Nanobody substitutions against a Paenibacillus Immunity protein 63 domain

The surface this nanobody covers is formed by several helices, neighbouring loops and a little of one strand in an Immunity protein 63 domain-containing protein from Paenibacillus. Every structure and outcome here is a computed prediction, untested by experiment.

Target sequence: MIYHANQIIEKITTLLQKTTIYDQQHHMKWVRAPFFDQEPFELSPYVQITDEGYVLQMYERNVQMLNKLTTDVDDVVYWILEDTIQLILHTDRLQRQQDSSYTARDEISIEEQANQAFSEIGGIYEQWHHQHRRSTLETP

Starting nanobody: EVQLVESGGGLVQAGGSLRLFCAASGFTVSTSFTAWLRQAPGKRREWVALIYPDGDTDYADSVKDRFTISRDNAKNTVSLQMNSLKPEDTAIYFCARLVLRHKLLWGQGTQVTVSS

Modelled complex:
């Protein structure tokens, strides 16, 4: 069964809302981008939904780095979860560098924060995160 | 490969304006997260502004409504328009690319000095 983009987005945002790092108002646009943006982001997920399945695409310097077909919607969900969580954490870290309330004691590594977010999501996505499945999924 | 070159810095009177430019090579600004940071003497480097691939922008509270980040996709540049400058805006300004899974890359910086 091939799901529509909005069904996949709704599943991803439901999972992200379990995490303490997600803010729907600020971050929903990044969950939607893989399906609706026309210009490729550098190394960002792009997903084309076809009758045959989901085509995972990724570009660097206008060179297609990935063009892989999957029929498993969980590959799509997982891939976008990994990317969105990393984007949230890195932009938050960048913006917190000037906050006078920010201290070294409050700083948890990006890796630890990602692990925590996936533990809050649970299930196969937590397992796949610990297996570093993103690297395997992004191998042509 | 990837390079960011800042320009447009200089000496300006308080209340004045200045426009900084960031020339990017090795990547496309319209598909990237690009930021301006600054470092004043004896202080930590701090975030100033961020422009997202979709064109949305965010600003540090200290510069909001005075500074504007924008980009020129045809020239592959990002700029920072700085209005109503204050002596506390004196710093070296860096243009940076946020690489989601790798690192924050930035250039050599351009000096902005605001005299009272």
């Amino acid at each position: 069964m091939i799901y529509h983009a909005n069904q996949i987005i709704e599943k991803i945002t439901t999972l992200l809302q379990k995490t303490t790092i997600y803010d729907q108002q600020h971050h929903m646009k990044w969950v939607r981008a893989p399906f609706f943006d026309q210009e490729p982001f550098e190394l960002s997920p792009y997903v084309q939904i076809t009758d045959e399945g989901y085509v995972l695409q990724m570009y660097e310097r206008n060179v297609q780095m990935l063009n892989k077909l999957t029929t498993d919607v969980d590959d799509v969900v997982y891939w976008i979860l990994e990317d969105t969580i990393q984007l949230i954490l890195h932009t938050d870290r960048l913006q917190r560098q000037q906050d006078s309330s920010y201290t070294a004691r409050d700083e948890i590594s990006i890796e630890e924060q990602a692990n925590q977010a996936f533990s809050e999501i649970g299930g196969i996505y937590e397992q796949w995160h610990h297996q570093h499945r993103r690297s395997t999924l992004e191998t042509p | 490969e990837v390079q960011l070159v800042e320009s447009g810095g200089g000496l300006v009177q308080a209340g004045g304006s200045l426009r900084l430019f960031c020339a990017a090579s090795g990547f496309t600004v319209s598909t990237s997260f690009t930021a301006w940071l600054r470092q004043a003497p004896g202080k930590r480097r701090e975030w100033v502004a961020l422009i997202y691939p979709d064109g949305d922008t965010d600003y540090a509270d200290s510069v909001k409504d005075r500074f504007t980040i924008s980009r020129d996709n045809a020239k592959n540049t990002v700029s920072l328009q700085m209005n109503s400058l204050k002596p506390e805006d004196t710093a070296i300004y860096f243009c940076a690319r946020l690489v989601l899974r790798h690192k924050l890359l930035w250039g050599q910086g351009t000096q902005v000095t605001v005299s009272s």

Residues are numbered sequentially along each chain, not by an antibody scheme. The starting design has no reliable modelled pose. Each step alters the incumbent, the best design so far, and is compared with it.

What does Thr28Tyr/Ser30Arg do in the binder's CDR1? It brings a large predicted gain and becomes the incumbent. A defined pose appears, with Tyr28 lying against target Arg61 and Arg30 forming a salt bridge with target Glu39. An aromatic face suits arginine's flat guanidinium group, and a positive charge suits glutamate, so either substitution could be responsible.

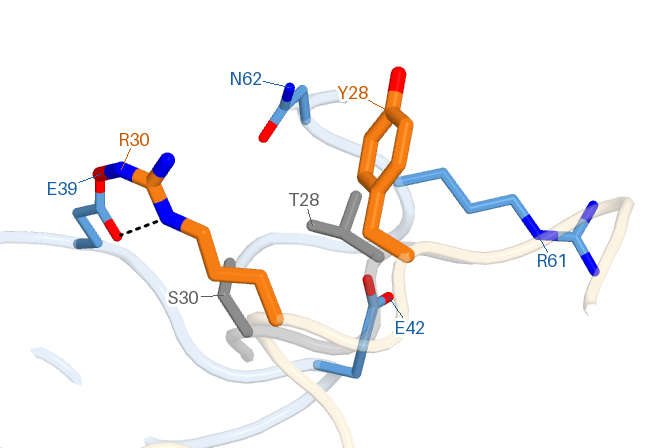
Thr28Tyr/Ser30Arg near target Glu39, Glu42, Arg61 and Asn62, with old side chains gray, new ones orange and target residues blue. Throughout, dashed lines are the polar contacts of just the one model drawn; some don't hold up in repeat predictions, and the text doesn't count them.

How does Tyr52Ile/Leu104Arg fare? Predicted affinity falls sharply, and the pose becomes uncertain. In CDR2, Tyr52 rested on target Trp30 and hydrogen-bonded to target Gln95, whereas CDR3's Leu104 only grazed target Leu94. Isoleucine has neither ring nor hydroxyl, making it the likelier culprit, though the new charge may contribute.

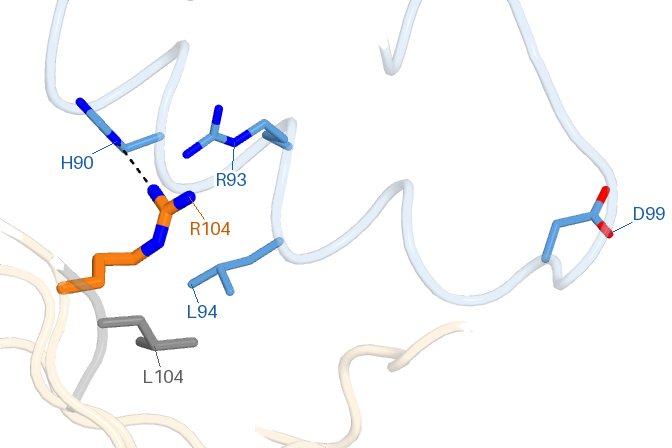
Leu104Arg near target His90, Arg93, Leu94 and Asp99.

What follows from Tyr28Thr/Leu100Ala? The result is a predicted loss. Thr28 gives up target Arg61 and just brushes Glu42, while Ala100 in CDR3 loses leucine's contact with target Leu87. The binder shifts, shedding contacts with target Lys29, Thr91 and Leu94. Trimming two separate contact points probably unsettles the whole pose.

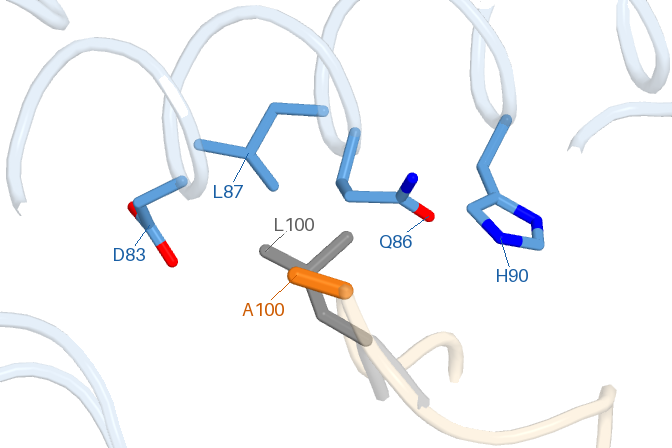
Leu100Ala near target Asp83, Gln86, Leu87 and His90.

Can CDR2 take Asp58Gln? The calculation disfavors it. Gln58 hydrogen-bonds to target Gln95 just as aspartate did, but binder Tyr52 loses its own bond to that residue. The longer, neutral side chain may disturb an arrangement in which two binder residues share one partner.

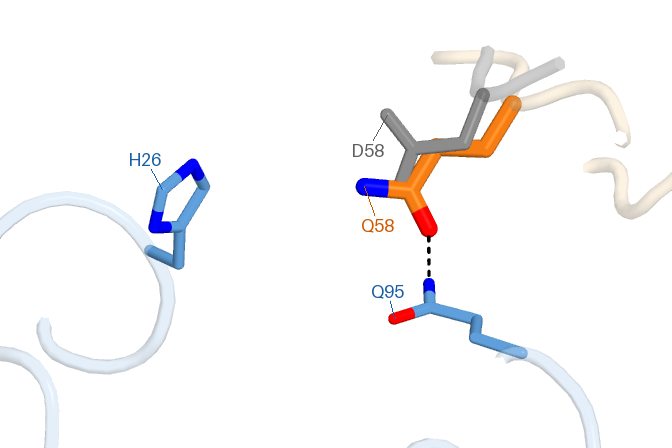
Asp58Gln near target His26 and Gln95.

Where does Tyr52Asn/Asp56Phe lead? It leads to a large predicted loss, with no dependable pose. Asparagine can hydrogen-bond but is probably too short to replace tyrosine against target Trp30 and Gln95. Phenylalanine cannot keep Asp56's salt bridge to target Lys29. The two effects cannot be separated here.

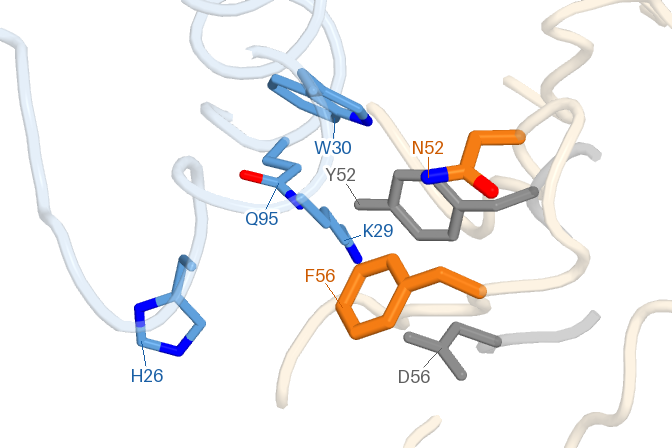
Tyr52Asn/Asp56Phe near target His26, Lys29, Trp30 and Gln95.

And Tyr52Ser/Asp54Ser, in the same loop? Predicted affinity drops steeply, and no clear pose remains. Serine offers a hydroxyl without tyrosine's ring or reach, and Ser54 lacks the charge that paired with target Lys29. Every replacement of Tyr52 has accompanied a large predicted loss, which suggests it matters, although it never changes alone.

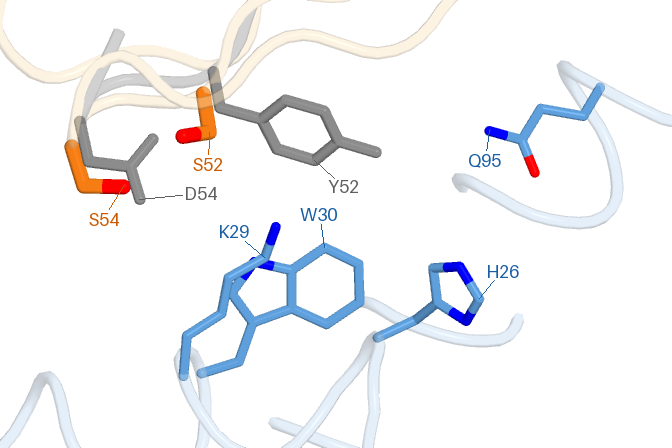
Tyr52Ser/Asp54Ser near target His26, Lys29, Trp30 and Gln95.

What happens to CDR1 with Gly26Val/Tyr28Trp? Predicted affinity falls. Gly26's backbone hydrogen bond to target Arg61 gives way to a faint valine contact, and Trp28 leaves Arg61, only skimming target Glu42 and Asn62. The pose moves: binder Thr31 and Phe33 gain packing, but Thr31 loses both hydrogen bonds to Glu42. The extra bulk seems to displace the loop.

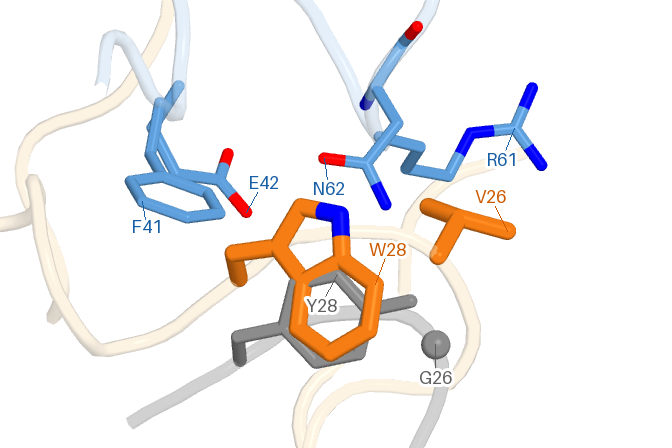
Gly26Val/Tyr28Trp near target Phe41, Glu42, Arg61 and Asn62.

What is the effect of Asp58Gly? It gives a predicted loss and leaves the pose in doubt. Glycine removes the side chain that bonded to target Gln95 and may loosen the backbone. Since glutamine is also disfavored, aspartate's particular length and charge appear to suit this spot.

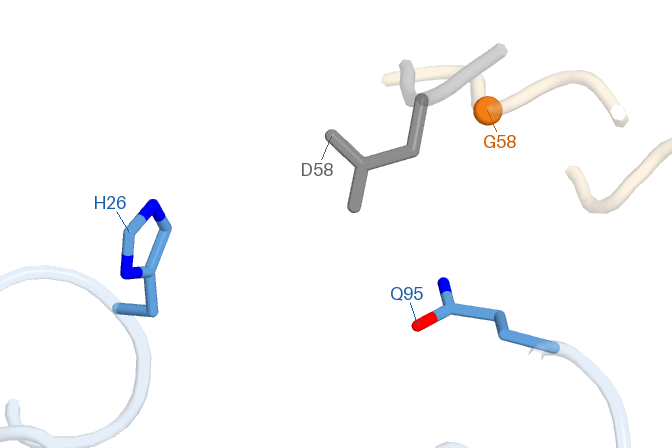
Asp58Gly near target His26 and Gln95.

How does the calculation treat Gly26Ser/Ser32Asp? It strongly disfavors the pair and finds no trustworthy pose. Binder Ser32 lay at the edge of target Glu42, so aspartate there plausibly sets like charges together. Replacing Gly26 may also disturb its backbone bond to target Arg61.

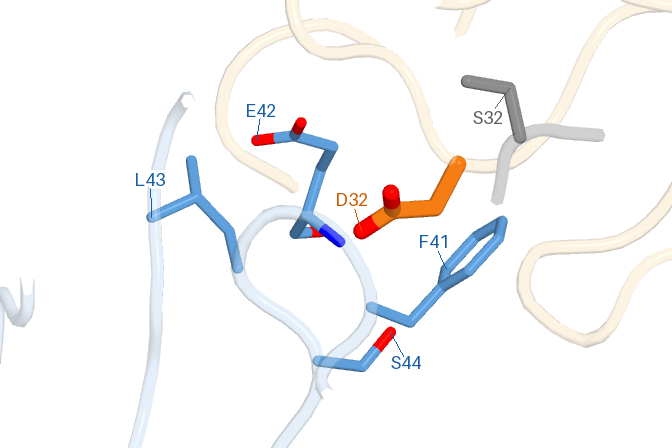
Ser32Asp near target Phe41, Glu42, Leu43 and Ser44.

What comes of Phe33Ile/Asp56Gly? A predicted loss follows. In CDR1, Phe33 leaned on target Leu87, while Ile33 meets target Phe41 instead. Gly56 forfeits the salt bridge to target Lys29. Binder Leu50 picks up a contact with target Gln95, apparently too little to compensate.

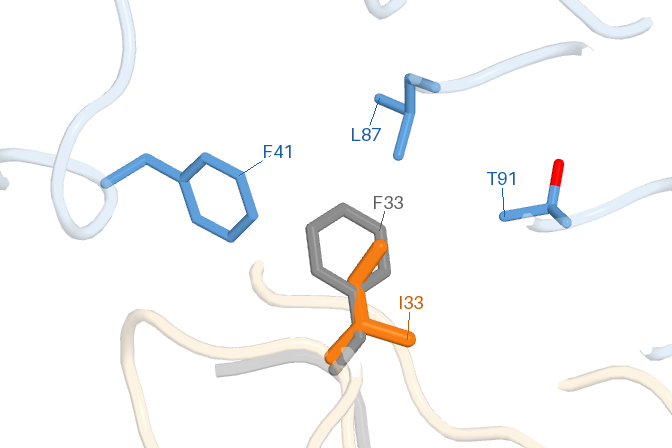
Phe33Ile near target Phe41, Leu87 and Thr91.

What about Phe27Tyr/Lys103Gly, in CDR1 and CDR3? Predicted affinity rises substantially, making this the incumbent. Neither old residue held a consistent target contact. Tyr27 now lightly meets target Arg61, Gly103 grazes target His90, and binder Ala35 settles against target Leu94. These modest contacts hardly explain so large a change, though removing lysine may let the binder sit closer.

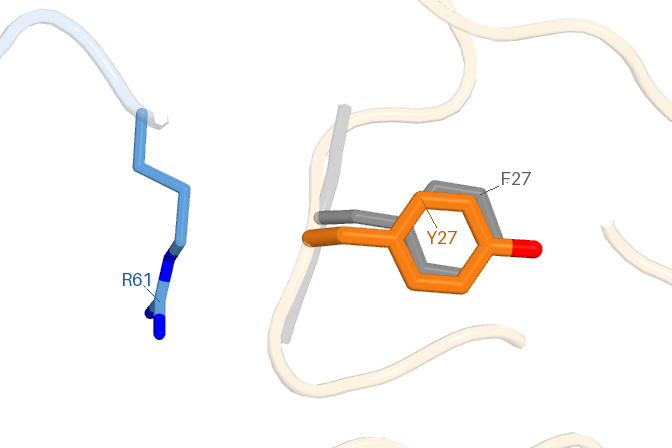
Phe27Tyr near target Arg61.

How does Leu100Ser compare? It yields a predicted gain and is carried forward. Serine keeps leucine's contact with target Leu87 and adds hydrogen bonds to target Asp83 and Arg134. A hydroxyl can both donate and accept, which likely suits this partly polar site better than leucine or alanine. Binder Tyr27 gains contact with target Glu60, and Tyr28 with target Glu42, although Gly26 and Arg101 lose hydrogen bonds to target Arg61 and Leu43.

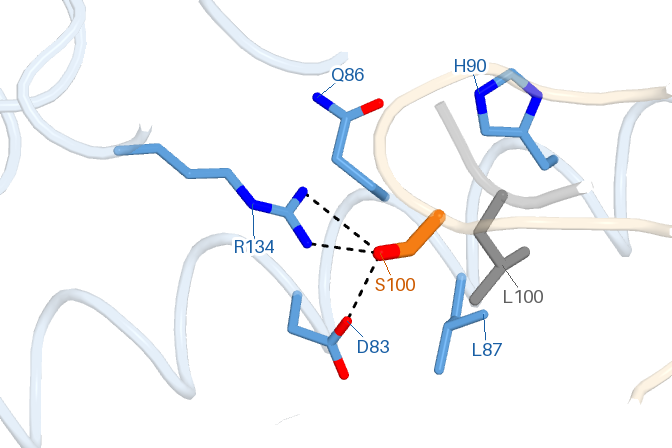
Leu100Ser near target Asp83, Gln86, Leu87, His90 and Arg134.

What does Gly103Tyr do to CDR3? It causes a large predicted loss. Glycine sat just within reach of target His90, yet tyrosine finds no lasting partner. Binder Tyr27, Tyr28 and Ala35 lose packing against target Glu60, Glu42 and Leu94, respectively. With the earlier removal of lysine, this suggests the position needs glycine's small size or backbone freedom.

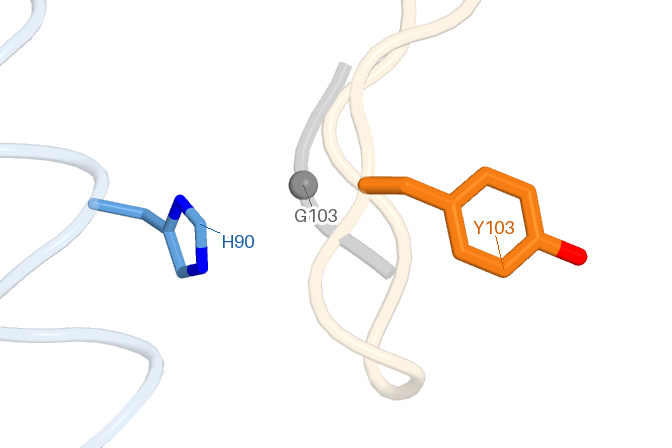
Gly103Tyr near target His90.

Which way does Thr31Arg/Leu98Asn move the prediction? Predicted affinity falls a long way. In CDR1, Arg31 adds a salt bridge to target Glu39 and a hydrogen bond to Asn62, but loses threonine's side-chain bond to Glu42. In CDR3, Asn98 scarcely reaches target His90 and Thr91, where leucine packed. Binder Tyr27 and Tyr28 also lose packing. The new polar contacts apparently cannot repay the lost fit, though either substitution may be at fault.

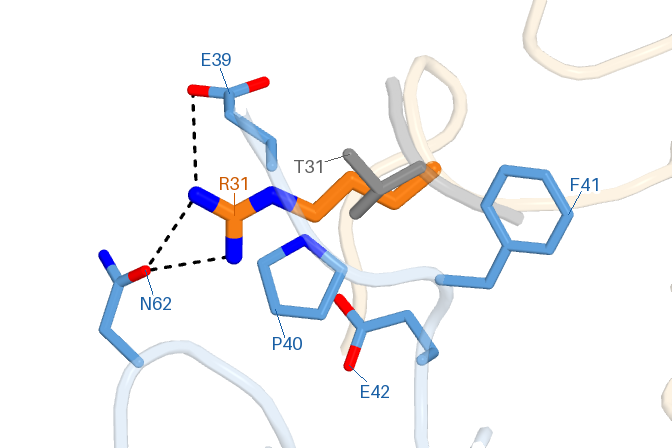
Thr31Arg near target Glu39, Pro40, Phe41, Glu42 and Asn62.

How is Arg97Lys/Leu98Gln received in CDR3? The calculation heavily disfavors it, and the pose is no longer well defined. Lysine keeps the charge but may miss the geometry of Arg97's salt bridge to target Glu60. Glutamine again puts an amide where leucine met target His90 and Thr91, hinting that position 98 prefers a nonpolar side chain.

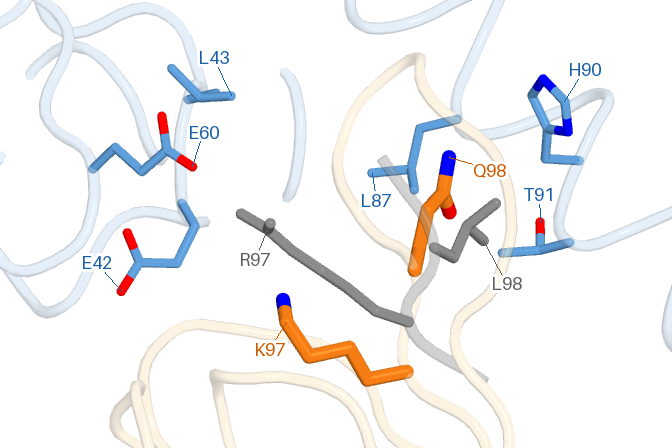
Arg97Lys/Leu98Gln near target Glu42, Leu43, Glu60, Leu87, His90 and Thr91.

What does Asp56Gly do alone? Predicted affinity is essentially unchanged, so the incumbent stays. The salt bridge to target Lys29 disappears, perhaps cheaply because binder Asp54 also pairs with that lysine. This points toward Phe33Ile as the cause of the earlier predicted loss, although the background has since changed.

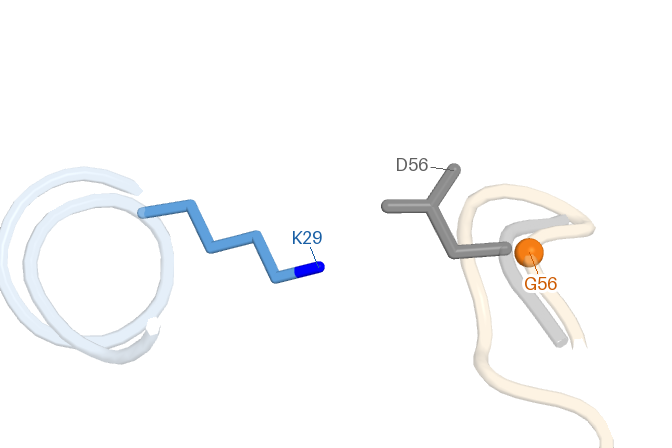
Asp56Gly near target Lys29.

And Thr31His/Arg101Lys? The calculation finds little difference, and the pair is not kept. His31 preserves the packing on target Glu39 and Phe41 and the backbone bond to Glu42, while its side-chain hydrogen bond moves from Glu42 to Glu39. In CDR3, Lys101 retains the salt bridge to target Glu138 and touches Leu43. Both replacements seem to do much the same job as before.

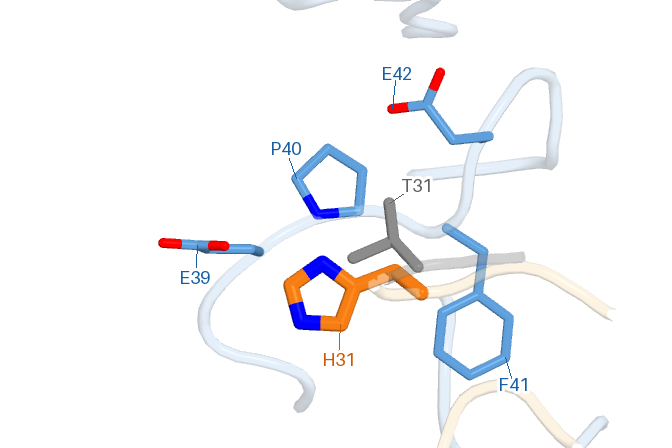
Thr31His near target Glu39, Pro40, Phe41 and Glu42.

What results from Tyr27Lys/Thr31Lys? The predicted loss is large. Lys27 abandons tyrosine's packing against target Glu42 and Glu60. Lys31 still lies on target Glu39 and Phe41 but loses both hydrogen bonds to Glu42, and the binder shifts. Neither lysine forms a salt bridge, suggesting that this acidic patch rewards fit more than added charge.

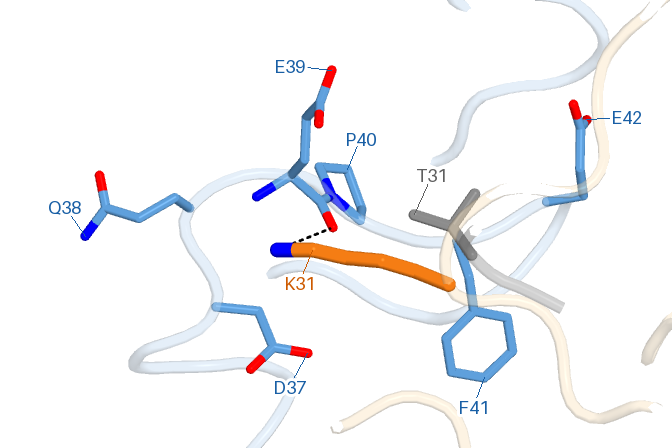
Thr31Lys near target Asp37, Gln38, Glu39, Pro40, Phe41 and Glu42.

The best design overall carries Phe27Tyr/Thr28Tyr/Ser30Arg/Leu100Ser/Lys103Gly. It has a confidently modelled interface and a large predicted gain over the start.

Final nanobody: EVQLVESGGGLVQAGGSLRLFCAASGYYVRTSFTAWLRQAPGKRREWVALIYPDGDTDYADSVKDRFTISRDNAKNTVSLQMNSLKPEDTAIYFCARLVSRHGLLWGQGTQVTVSS

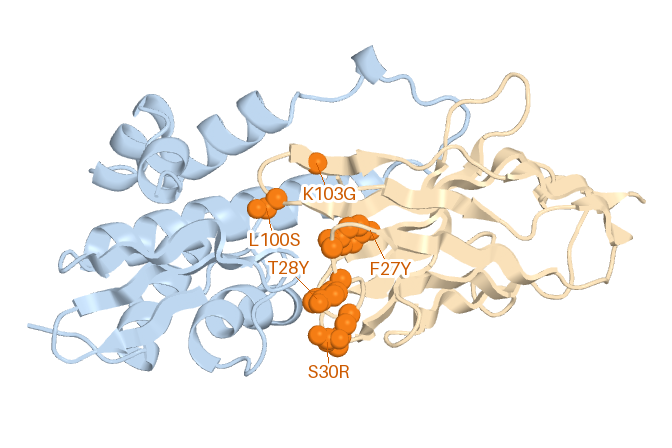
The whole final complex, with the target pale blue, the binder pale orange and side chains that differ from the start as orange spheres.

Against the target's patch of Glu39, Phe41, Glu42, Glu60 and Arg61, the predictions favor binder tyrosines at 27 and 28, arginines at 30 and 97, and threonine or histidine at 31. Around target Lys29, Trp30 and Gln95, they favor Tyr52 with aspartates at 54 and 58, while Asp56 is dispensable. Along the helix bearing target Leu87, His90 and Thr91, they favor nonpolar Phe33 and Leu98, a small hydroxyl at 100 to reach target Asp83 and Arg134, and glycine at 103. Either arginine or lysine at 101 can pair with target Glu138. Binder Ala35, Leu37, Arg44, Trp47 and Leu50 cover target Leu94 and the following loop, but no step tests them.

The predictions argue against bulk at binder position 103, replacing Asp58 with glutamine or glycine, and removing the ring at 52. On evidence from paired substitutions, they also discourage added bulk at 26 and 28, an acid at 32, amides at 98, and long cations at 27 or 31.